# Mutations in an antibody Fv directed at a Methanomicrobiales plasmid stabilization system protein

The site on this plasmid stabilization system protein from Methanomicrobiales posed a mixed chemical problem. Its helices carried charges of both signs, while its strands interspersed hydrophobic and polar side chains, so a binder had to cover nonpolar surface without stranding charged groups.

Target sequence: MYTVQLTRRAEKDLLDLPKKDARRIRAALNELAAEQNPQSCVKKLKGHEQVPLFSLGIGTYRAILTIENGIFVIFVITIDHRGPVYRNV

Starting Fv: VH: EVQLVQSGAEVKKPGSSVKVSCKASGGSFSRSEFSWVRQAPGQGLEWMGGILVIDSATNYAQKFQGRVTITADESTSTAYMELSSLRSEDTAVYYCARDGPKNLETLKKEISWGQGTLVTVSS VL: NFMLTQPHSVSESPGKTVTISCTRSSGNIRNYLVYWYQQRPGSAPTTVIYRNDQRQSGVPDRFSGSIDSSSNSASLTISGLKTEDEADYYCQSYDSSLDEEVFGGGTKLTVL

This is the structural model for those sequences.
């Protein structure tokens, strides 16, 4: 369906992660690529008027990406750890 | 196959500016990162900066900050590098390089280089 | 400051194997991607290895890349040397402290 492509930065981001987390993120991106309408599975980020950016949440990580429906491409720009979220521990 | 064709050689006077173009054909221009790399005569490669085309995000080597501007024009599939306040030590061959997107499934990626543009700075 | 150190020159006979090193002065080399470029005399660079050990399409399999964390270095290994392999070779990696890409000084390979 969709092809997933990565920037040089996104490749580095995956390299920096524990192998288990990197495998989970790759699996989530492949699941997104298999969706009929990937845009329905992601959150649109505000403040990006020229090129729509989206966020896919994967556990405590997020992938920042674009979706080009006309050519069925999901382009991953960065993968961030959201940082520690205090939950009452 | 991606091909990068750069603008022709230039002779410039100290204190002037030069703008080098890099026209890409093939591949996706928007999903590319373009880097500019220079090589002074008899010297090694030196990274100047780059641009991720899709969001126009730029990154410049500290050495060139304030003198270099990197841009991209999607309508012409052309990346540009402008270097201002030229000095004789800016005499070099200037290369563009295109870092294409990596396919997640096949792991394929392509990094292509332009032919180089000689810029000579002399009075 | 961060540096990538390469030997200035190496030489070897046709048919033999050569290894060109690229040592990172700070930061663990496993945390950064290493790229290798070939520049034949009078020509633009071409890409040999990206992401530490992956050959670009069209590069012969006698070219290989590797990482060694204990020496904090990357290596380009060329087996079955041919005269057309005579070139300058550059490694490249990222400097997170300056947010810049950095090239090694280059290695001139002579095939005797």
């Amino acid at each position: 369906m969709y092809t997933v492509q990565l920037t040089r930065r996104a490749e580095k981001d995956l390299l920096d992660l524990p192998k288990k987390d990197a495998r989970r993120i790759r699996a989530a991106l492949n699941e997104l690529a298999a969706e009929q309408n990937p845009q329905s599975c992601v959150k649109k980020l505000k403040g990006h008027e020229q090129v729509p950016l989206f966020s896919l949440g994967i556990g405590t990580y997020r992938a920042i990406l674009t979706i080009e429906n006309g050519i069925f491409v999901i382009f991953v720009i960065t993968i961030d750890h959201r940082g520690p979220v205090y939950r009452n521990v | 196959e991606v091909q990068l064709v750069q603008s022709g050689a230039e002779v410039k006077k100290p204190g002037s500016s030069v703008k080098v173009s890099c026209k890409a054909s093939g591949g996706s221009f928007s999903r590319s990162e373009f880097s500019w790399v220079r090589q002074a005569p008899g010297q090694g490669l030196e990274w100047m900066g780059g641009i991720l085309v899709i969001d126009s995000a730029t990154n410049y080597a500290q050495k060139f900050q304030g003198r270099v501007t990197i841009t991209a024009d999607e309508s012409t599939s052309t990346a540009y590098m402008e270097l201002s306040s030229l000095r004789s030590e800016d005499t070099a061959v200037y290369y563009c390089a295109r870092d294409g997107p990596k396919n997640l499934e096949t792991l394929k990626k392509e990094i292509s280089w332009g032919q180089g543009t000689l810029v000579t700075v002399s009075s | 400051n961060f540096m990538l150190t390469q030997p200035h020159s190496v030489s070897e006979s046709p048919g033999k194997t050569v290894t060109i090193s690229c040592t990172r002065s700070s930061g663990n080399i496993r945390n950064y991607l290493v790229y290798w470029y070939q520049q034949r005399p009078g020509s633009a660079p071409t890409t040999v290895i990206y992401r530490n050990d992956q050959r670009q399409s069209g590069v012969p399999d006698r070219f290989s890349g590797s990482i060694d964390s204990s020496s904090n270095s990357a290596s380009l290994t060329i087996s079955g040397l041919k005269t057309e392999d005579e070139a300058d070779y550059y490694c490249q990696s990222y400097d997170s402290s300056l947010d810049e890409e950095v090239f090694g000084g280059g290695t001139k390979l002579t095939v005797l």

All structures and outcomes were computed, and none was tested by experiment. Numbering is sequential along each chain. Binder residues are marked VH or VL, and unmarked residues belong to the target. Each design was made from, and compared with, the best so far, termed the working design.

1. The predicted effect on affinity of VL p.Asn31His with VL p.Glu101Tyr was strongly detrimental. VL Asn31 had only grazed the target, whereas VL Glu101 in CDR-L3 had formed a salt bridge with Arg8. Losing that charge pair was a plausible cause, but the variant could not be placed reliably.

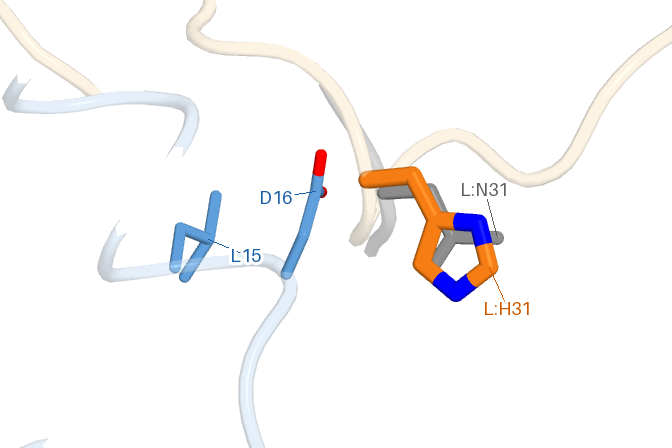
VL p.Asn31His overlaid on the earlier pose near Leu15 and Asp16, with the old side chain gray, the new one orange and target residues blue. Dashes in these pictures mark polar contacts in a single prediction; the text goes by what most predictions agree on, which may be fewer bonds.

2. Carrying VH p.Asp55Leu and VL p.Arg30Glu, the Fv was predicted to bind better and became the working design. In CDR-H2, VH Asp55 had lacked a stable contact, while leucine rested against Leu53 and Ile77, probably burying hydrophobic surface. VL Glu30 made no lasting contact, and VL Arg51 gained a salt bridge to Glu11. Either mutation could have contributed.

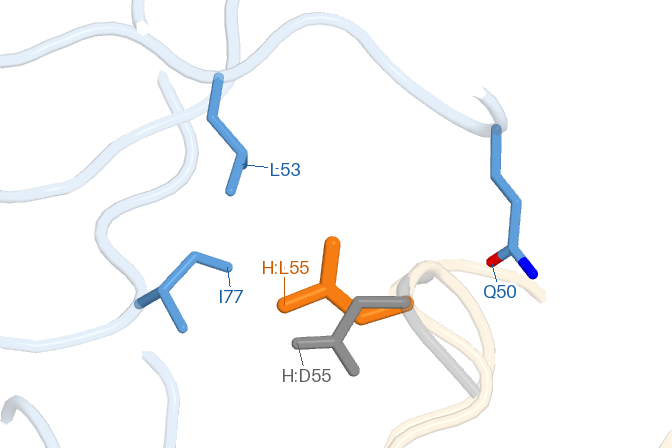
VH p.Asp55Leu with Gln50, Leu53 and Ile77.

3. With VH p.Lys102Pro, VH p.Lys109Ser and VH p.Ile111Thr, modelled affinity was lowered. Both CDR-H3 lysines had formed salt bridges with Glu11, and VH Lys102 had also made a main-chain hydrogen bond with Leu6. These bonds disappeared and the pose shifted, leaving the proline, which has no amide hydrogen, against Gln5. VH position 111 had no steady partner in either form.

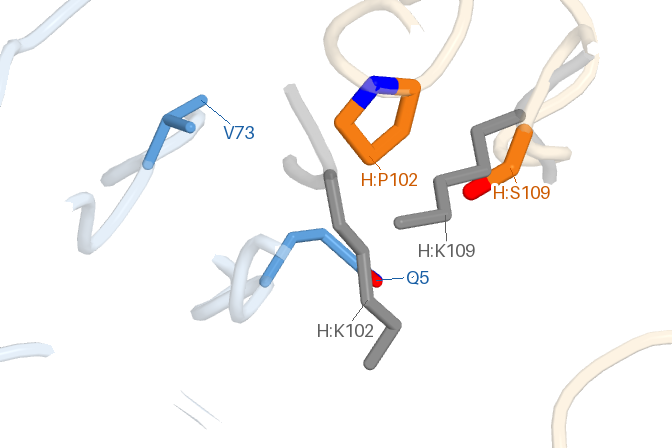
VH p.Lys102Pro and VH p.Lys109Ser with Gln5 and Val73, the old binder overlaid on the new pose.

4. For VH p.Glu33Asp, VH p.Ser56Gly and VH p.Leu107Gly, the computed verdict was an improved binder, and all were carried forward. VH Glu33 in CDR-H1 had hydrogen-bonded to the Arg8 backbone, whereas the shorter aspartate only brushed Thr7 and Arg8. The other positions held no stable contacts before or after, so the contacts did not explain the gain.

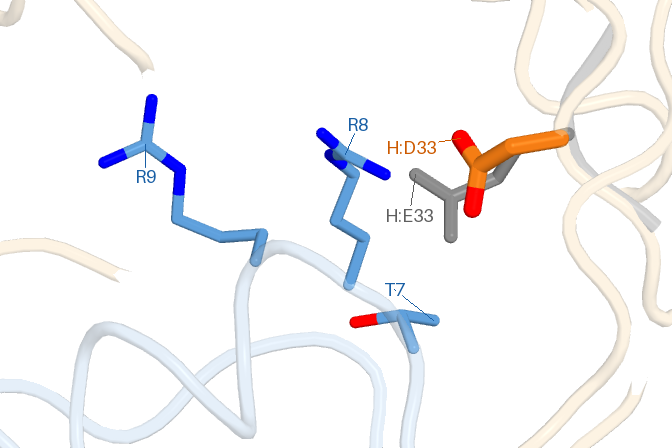
VH p.Glu33Asp with Thr7, Arg8 and Arg9.

5. Following VH p.Leu55Phe, VH p.Asp99Asn and VL p.Tyr94Phe, the Fv was expected to bind far less tightly. The mutations enlarged the side chain facing Leu53 and Ile77, neutralized a salt-bridge partner of Arg8 and removed the hydroxyl from a tyrosine that had hydrogen-bonded to Arg9. No dependable pose emerged, and their effects could not be separated.

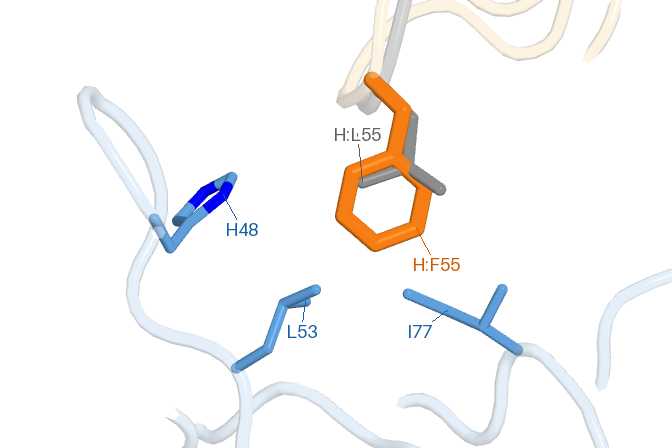
VH p.Leu55Phe overlaid on the earlier pose, with His48, Leu53 and Ile77.

6. The modelled effect of VH p.Asp33Ser with VL p.Arg51Asn was detrimental. In CDR-L2, the salt bridge from VL Arg51 to Glu11 became a hydrogen bond, presumably a poorer match for the carboxylate. VH Ser33 also gave up the aspartate's marginal contact with Thr7 and Arg8.

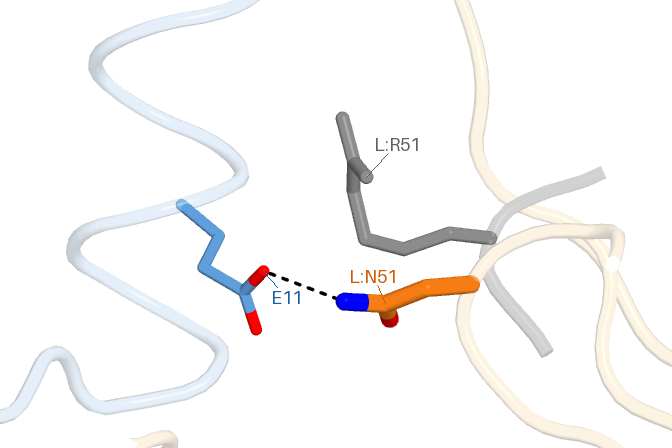
VL p.Arg51Asn with Glu11.

7. Carrying VH p.Arg31Tyr, VL p.Tyr94Val and VL p.Asp99Ala, the Fv was predicted to bind much like the working design, which was retained. VH Arg31 had bonded to Gln5 and paired with Glu68. Tyrosine instead hydrogen-bonded to Thr66 and Glu68 and lay against Phe75 and Ile77. Both CDR-L3 mutations removed polar contacts with Arg9, so gains and losses may have cancelled.

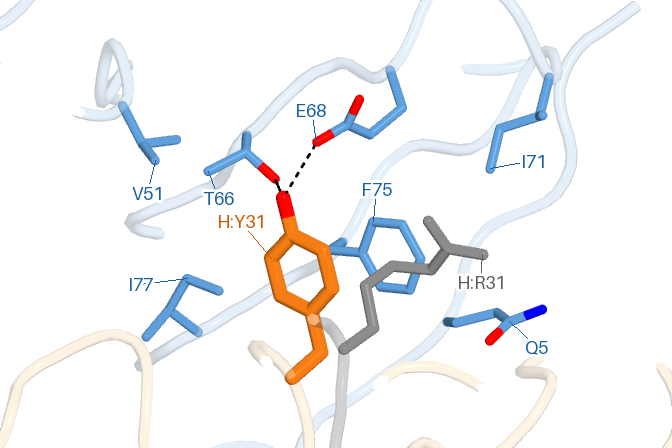
VH p.Arg31Tyr with Gln5, Thr66, Glu68, Phe75 and Ile77.

8. With VH p.Leu52Lys alone, computed affinity was sharply lowered. This CDR-H2 leucine had sat against Thr7, and the lysine variant found no convincing pose. A longer side chain may have fitted poorly, with its positive charge an added burden near Arg8 and Arg9.

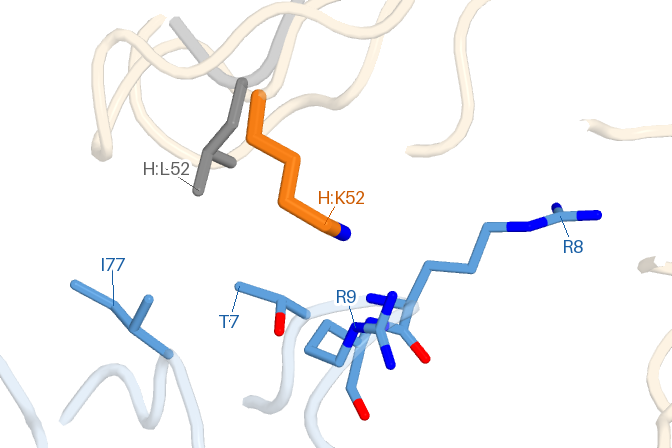
VH p.Leu52Lys overlaid on the earlier pose, with Thr7, Arg8, Arg9 and Ile77.

9. For VH p.Leu52Phe, the predicted verdict was a severely impaired binder. The ring kept Thr7 and reached Arg9 and Ile77, but neighbouring contacts rearranged: VH Ile54 exchanged Phe75 for Ile77, and VH Arg31 exchanged Val73 for Thr66. Together with design 8, this suggested a space suited to leucine's size and shape.

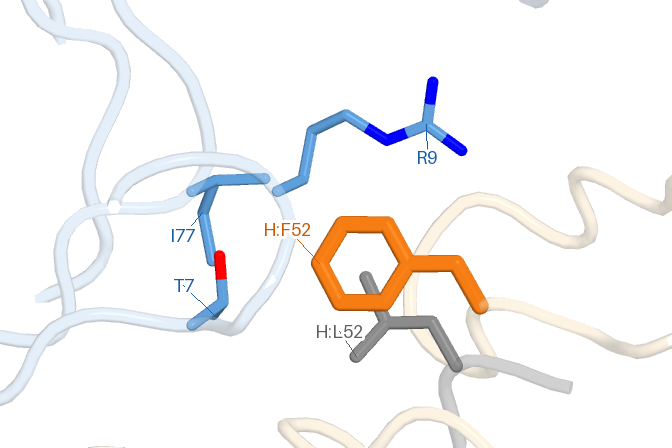
VH p.Leu52Phe with Thr7, Arg9 and Ile77.

10. Following VH p.Pro101Tyr, the Fv was expected to bind less tightly. The CDR-H3 proline had rested on Gln5 and Phe75. Tyrosine kept Phe75 but traded Gln5 for Leu6 and Thr7. Proline's compact, rigid ring may have held the loop better against the target strand.

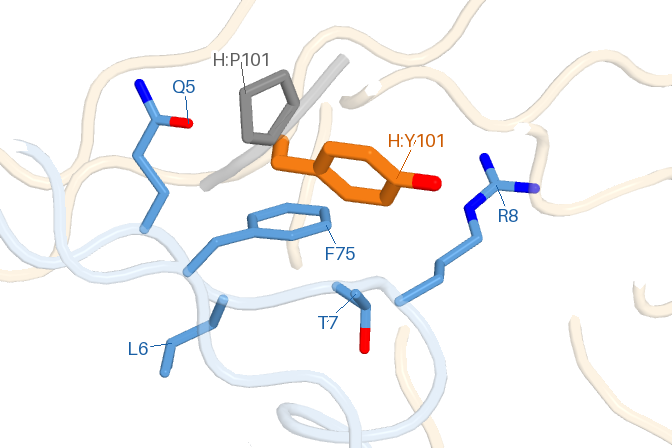
VH p.Pro101Tyr with Gln5, Leu6, Thr7, Arg8 and Phe75.

11. The computed effect of VH p.Pro101His, VL p.Tyr35Asp and VL p.Arg51Lys was strongly detrimental. Histidine made the same contacts as the tyrosine in design 10. VL Lys51 lacked the arginine's salt bridge to Glu11 and lay near the like-charged Arg26. VL Asp35 replaced aromatic packing on Arg8 with a salt bridge, which did not rescue the combination.

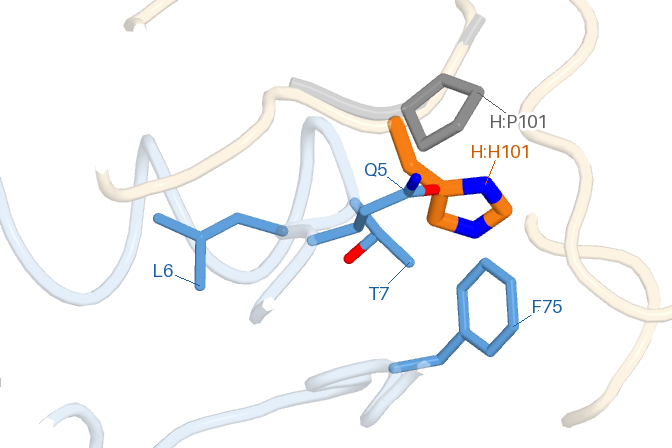
VH p.Pro101His with Gln5, Leu6, Thr7 and Phe75.

12. Carrying VH p.Asp33Pro and VL p.Tyr32Phe, the Fv was predicted to bind far worse. VH Asp33 had skimmed Thr7 and Arg8, and VL Tyr32 had leaned on Lys12. Proline may have distorted CDR-H1, or the tyrosine hydroxyl may have mattered, but without a reliable pose the cause remained open.

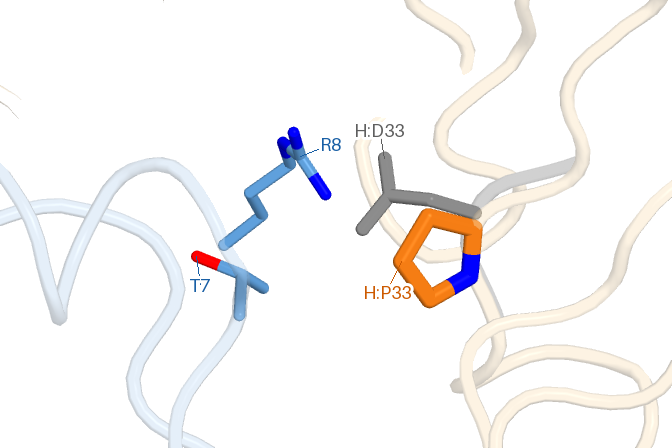
VH p.Asp33Pro overlaid on the earlier pose, with Thr7 and Arg8.

13. With VH p.Lys102Leu, modelled affinity was raised, and the mutation joined the working design. By this stage the lysine no longer formed a salt bridge with Glu11 and lay close to Arg26. Leucine preserved the main-chain bond to Leu6 and the packing against Leu6 and Glu11, so relief of charge repulsion was the likely benefit.

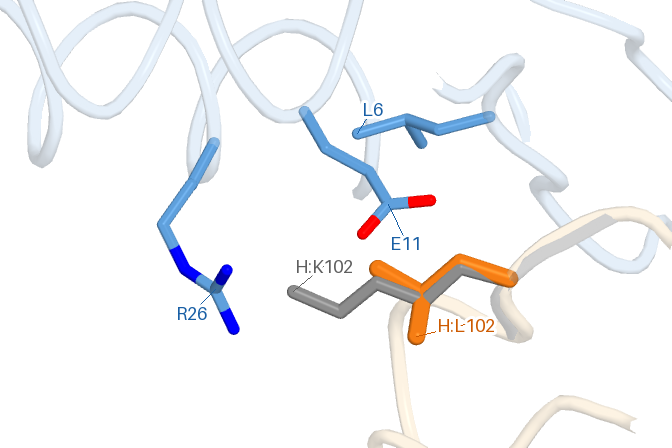
VH p.Lys102Leu with Leu6, Glu11 and Arg26.

14. For VH p.Asn103Asp with VH p.Leu104Ile, the computed verdict was an impaired binder. Isoleucine kept the main-chain bond to Val4 but lost Arg26 and Leu29, perhaps because it branches closer to the backbone. VH position 103 stayed peripheral, although its new charge could have contributed. The salt bridge from VH Asp99 to Arg8 also disappeared.

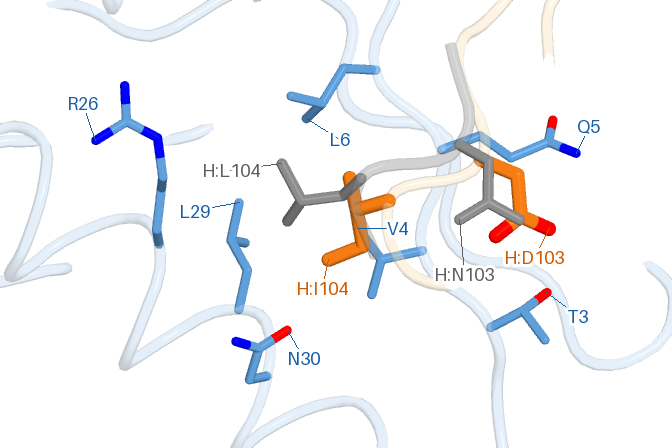
VH p.Asn103Asp and VH p.Leu104Ile with Val4, Gln5, Leu6, Arg26 and Leu29.

15. Following VH p.Leu104Met, the Fv was expected to bind about as tightly as the working design, which kept its leucine. Methionine reproduced the main-chain bond to Val4 and the contacts with Val4, Leu6, Arg26 and Leu29. Its flexible nonpolar chain apparently filled the same space.

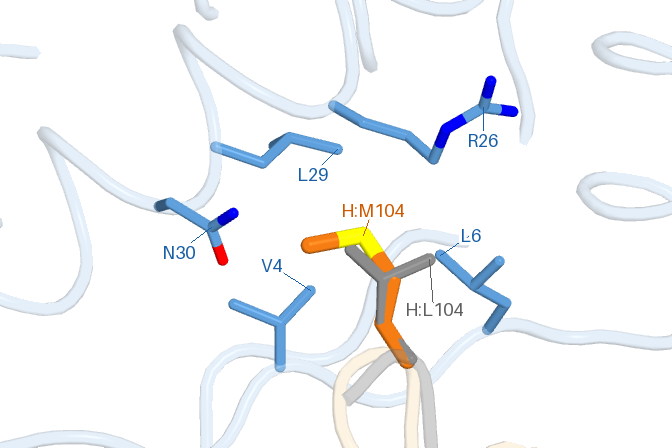
VH p.Leu104Met with Val4, Leu6, Arg26, Leu29 and Asn30.

16. The predicted effect of VH p.Pro101Asp, VH p.Leu102Thr and VL p.Gln92Tyr was strongly detrimental. VH Asp101 lost Phe75. VH Thr102 kept its main-chain bond and hydrogen-bonded to Glu11, but no longer packed against Leu6. VL position 92 remained at the fringe of Arg8. Loss of hydrophobic cover by CDR-H3 was a plausible cause, though no mutation was isolated.

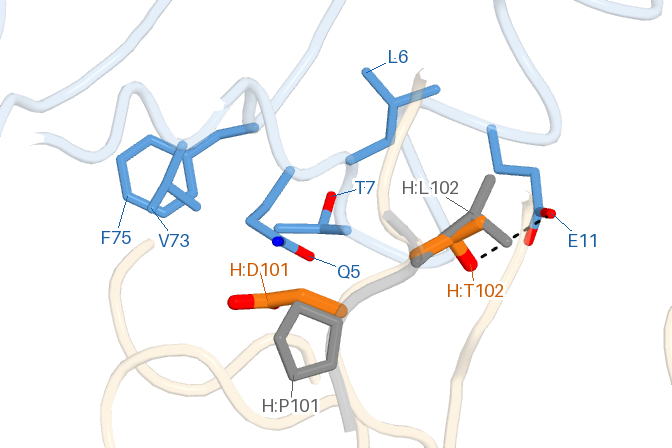
VH p.Pro101Asp and VH p.Leu102Thr with Gln5, Leu6, Glu11 and Phe75.

Design 13 was the best overall and was predicted to bind far better than the starting Fv. It carried p.Glu33Asp, p.Asp55Leu, p.Ser56Gly, p.Lys102Leu and p.Leu107Gly in VH, and p.Arg30Glu in VL.

Final Fv: VH: EVQLVQSGAEVKKPGSSVKVSCKASGGSFSRSDFSWVRQAPGQGLEWMGGILVILGATNYAQKFQGRVTITADESTSTAYMELSSLRSEDTAVYYCARDGPLNLETGKKEISWGQGTLVTVSS VL: NFMLTQPHSVSESPGKTVTISCTRSSGNIENYLVYWYQQRPGSAPTTVIYRNDQRQSGVPDRFSGSIDSSSNSASLTISGLKTEDEADYYCQSYDSSLDEEVFGGGTKLTVL

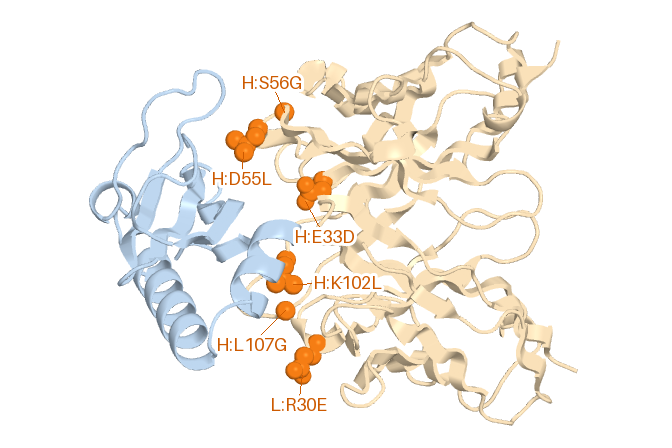
The final complex, with the target pale blue, the binder pale orange and side chains that differ from the start as orange spheres.

The predictions favored a CDR-H3 that bonded its main chain to Val4 and Leu6 and presented nonpolar side chains: proline at VH 101, leucine at VH 102, and leucine or methionine at VH 104. In CDR-H2 they favored aliphatic residues, with VH Leu52 on Thr7, VH Ile54 on Val51 and Phe75, and VH Leu55 on Leu53 and Ile77. Complementary charges completed the preferred interface, with VH Asp99 and VL Glu101 facing Arg8, VH Lys109 and VL Arg51 facing Glu11, and VH Arg31 facing Glu68, where tyrosine was tolerated in one combination.

Single mutations argued against lysine or phenylalanine at VH 52, tyrosine at VH 101 and lysine at VH 102 near Arg26. Less certainly, because the mutations came in groups, the predictions also disfavored removing the charge partners of Arg8 or Glu11, and placing proline at VH 102, isoleucine at VH 104 or polar residues over Leu6 and Phe75.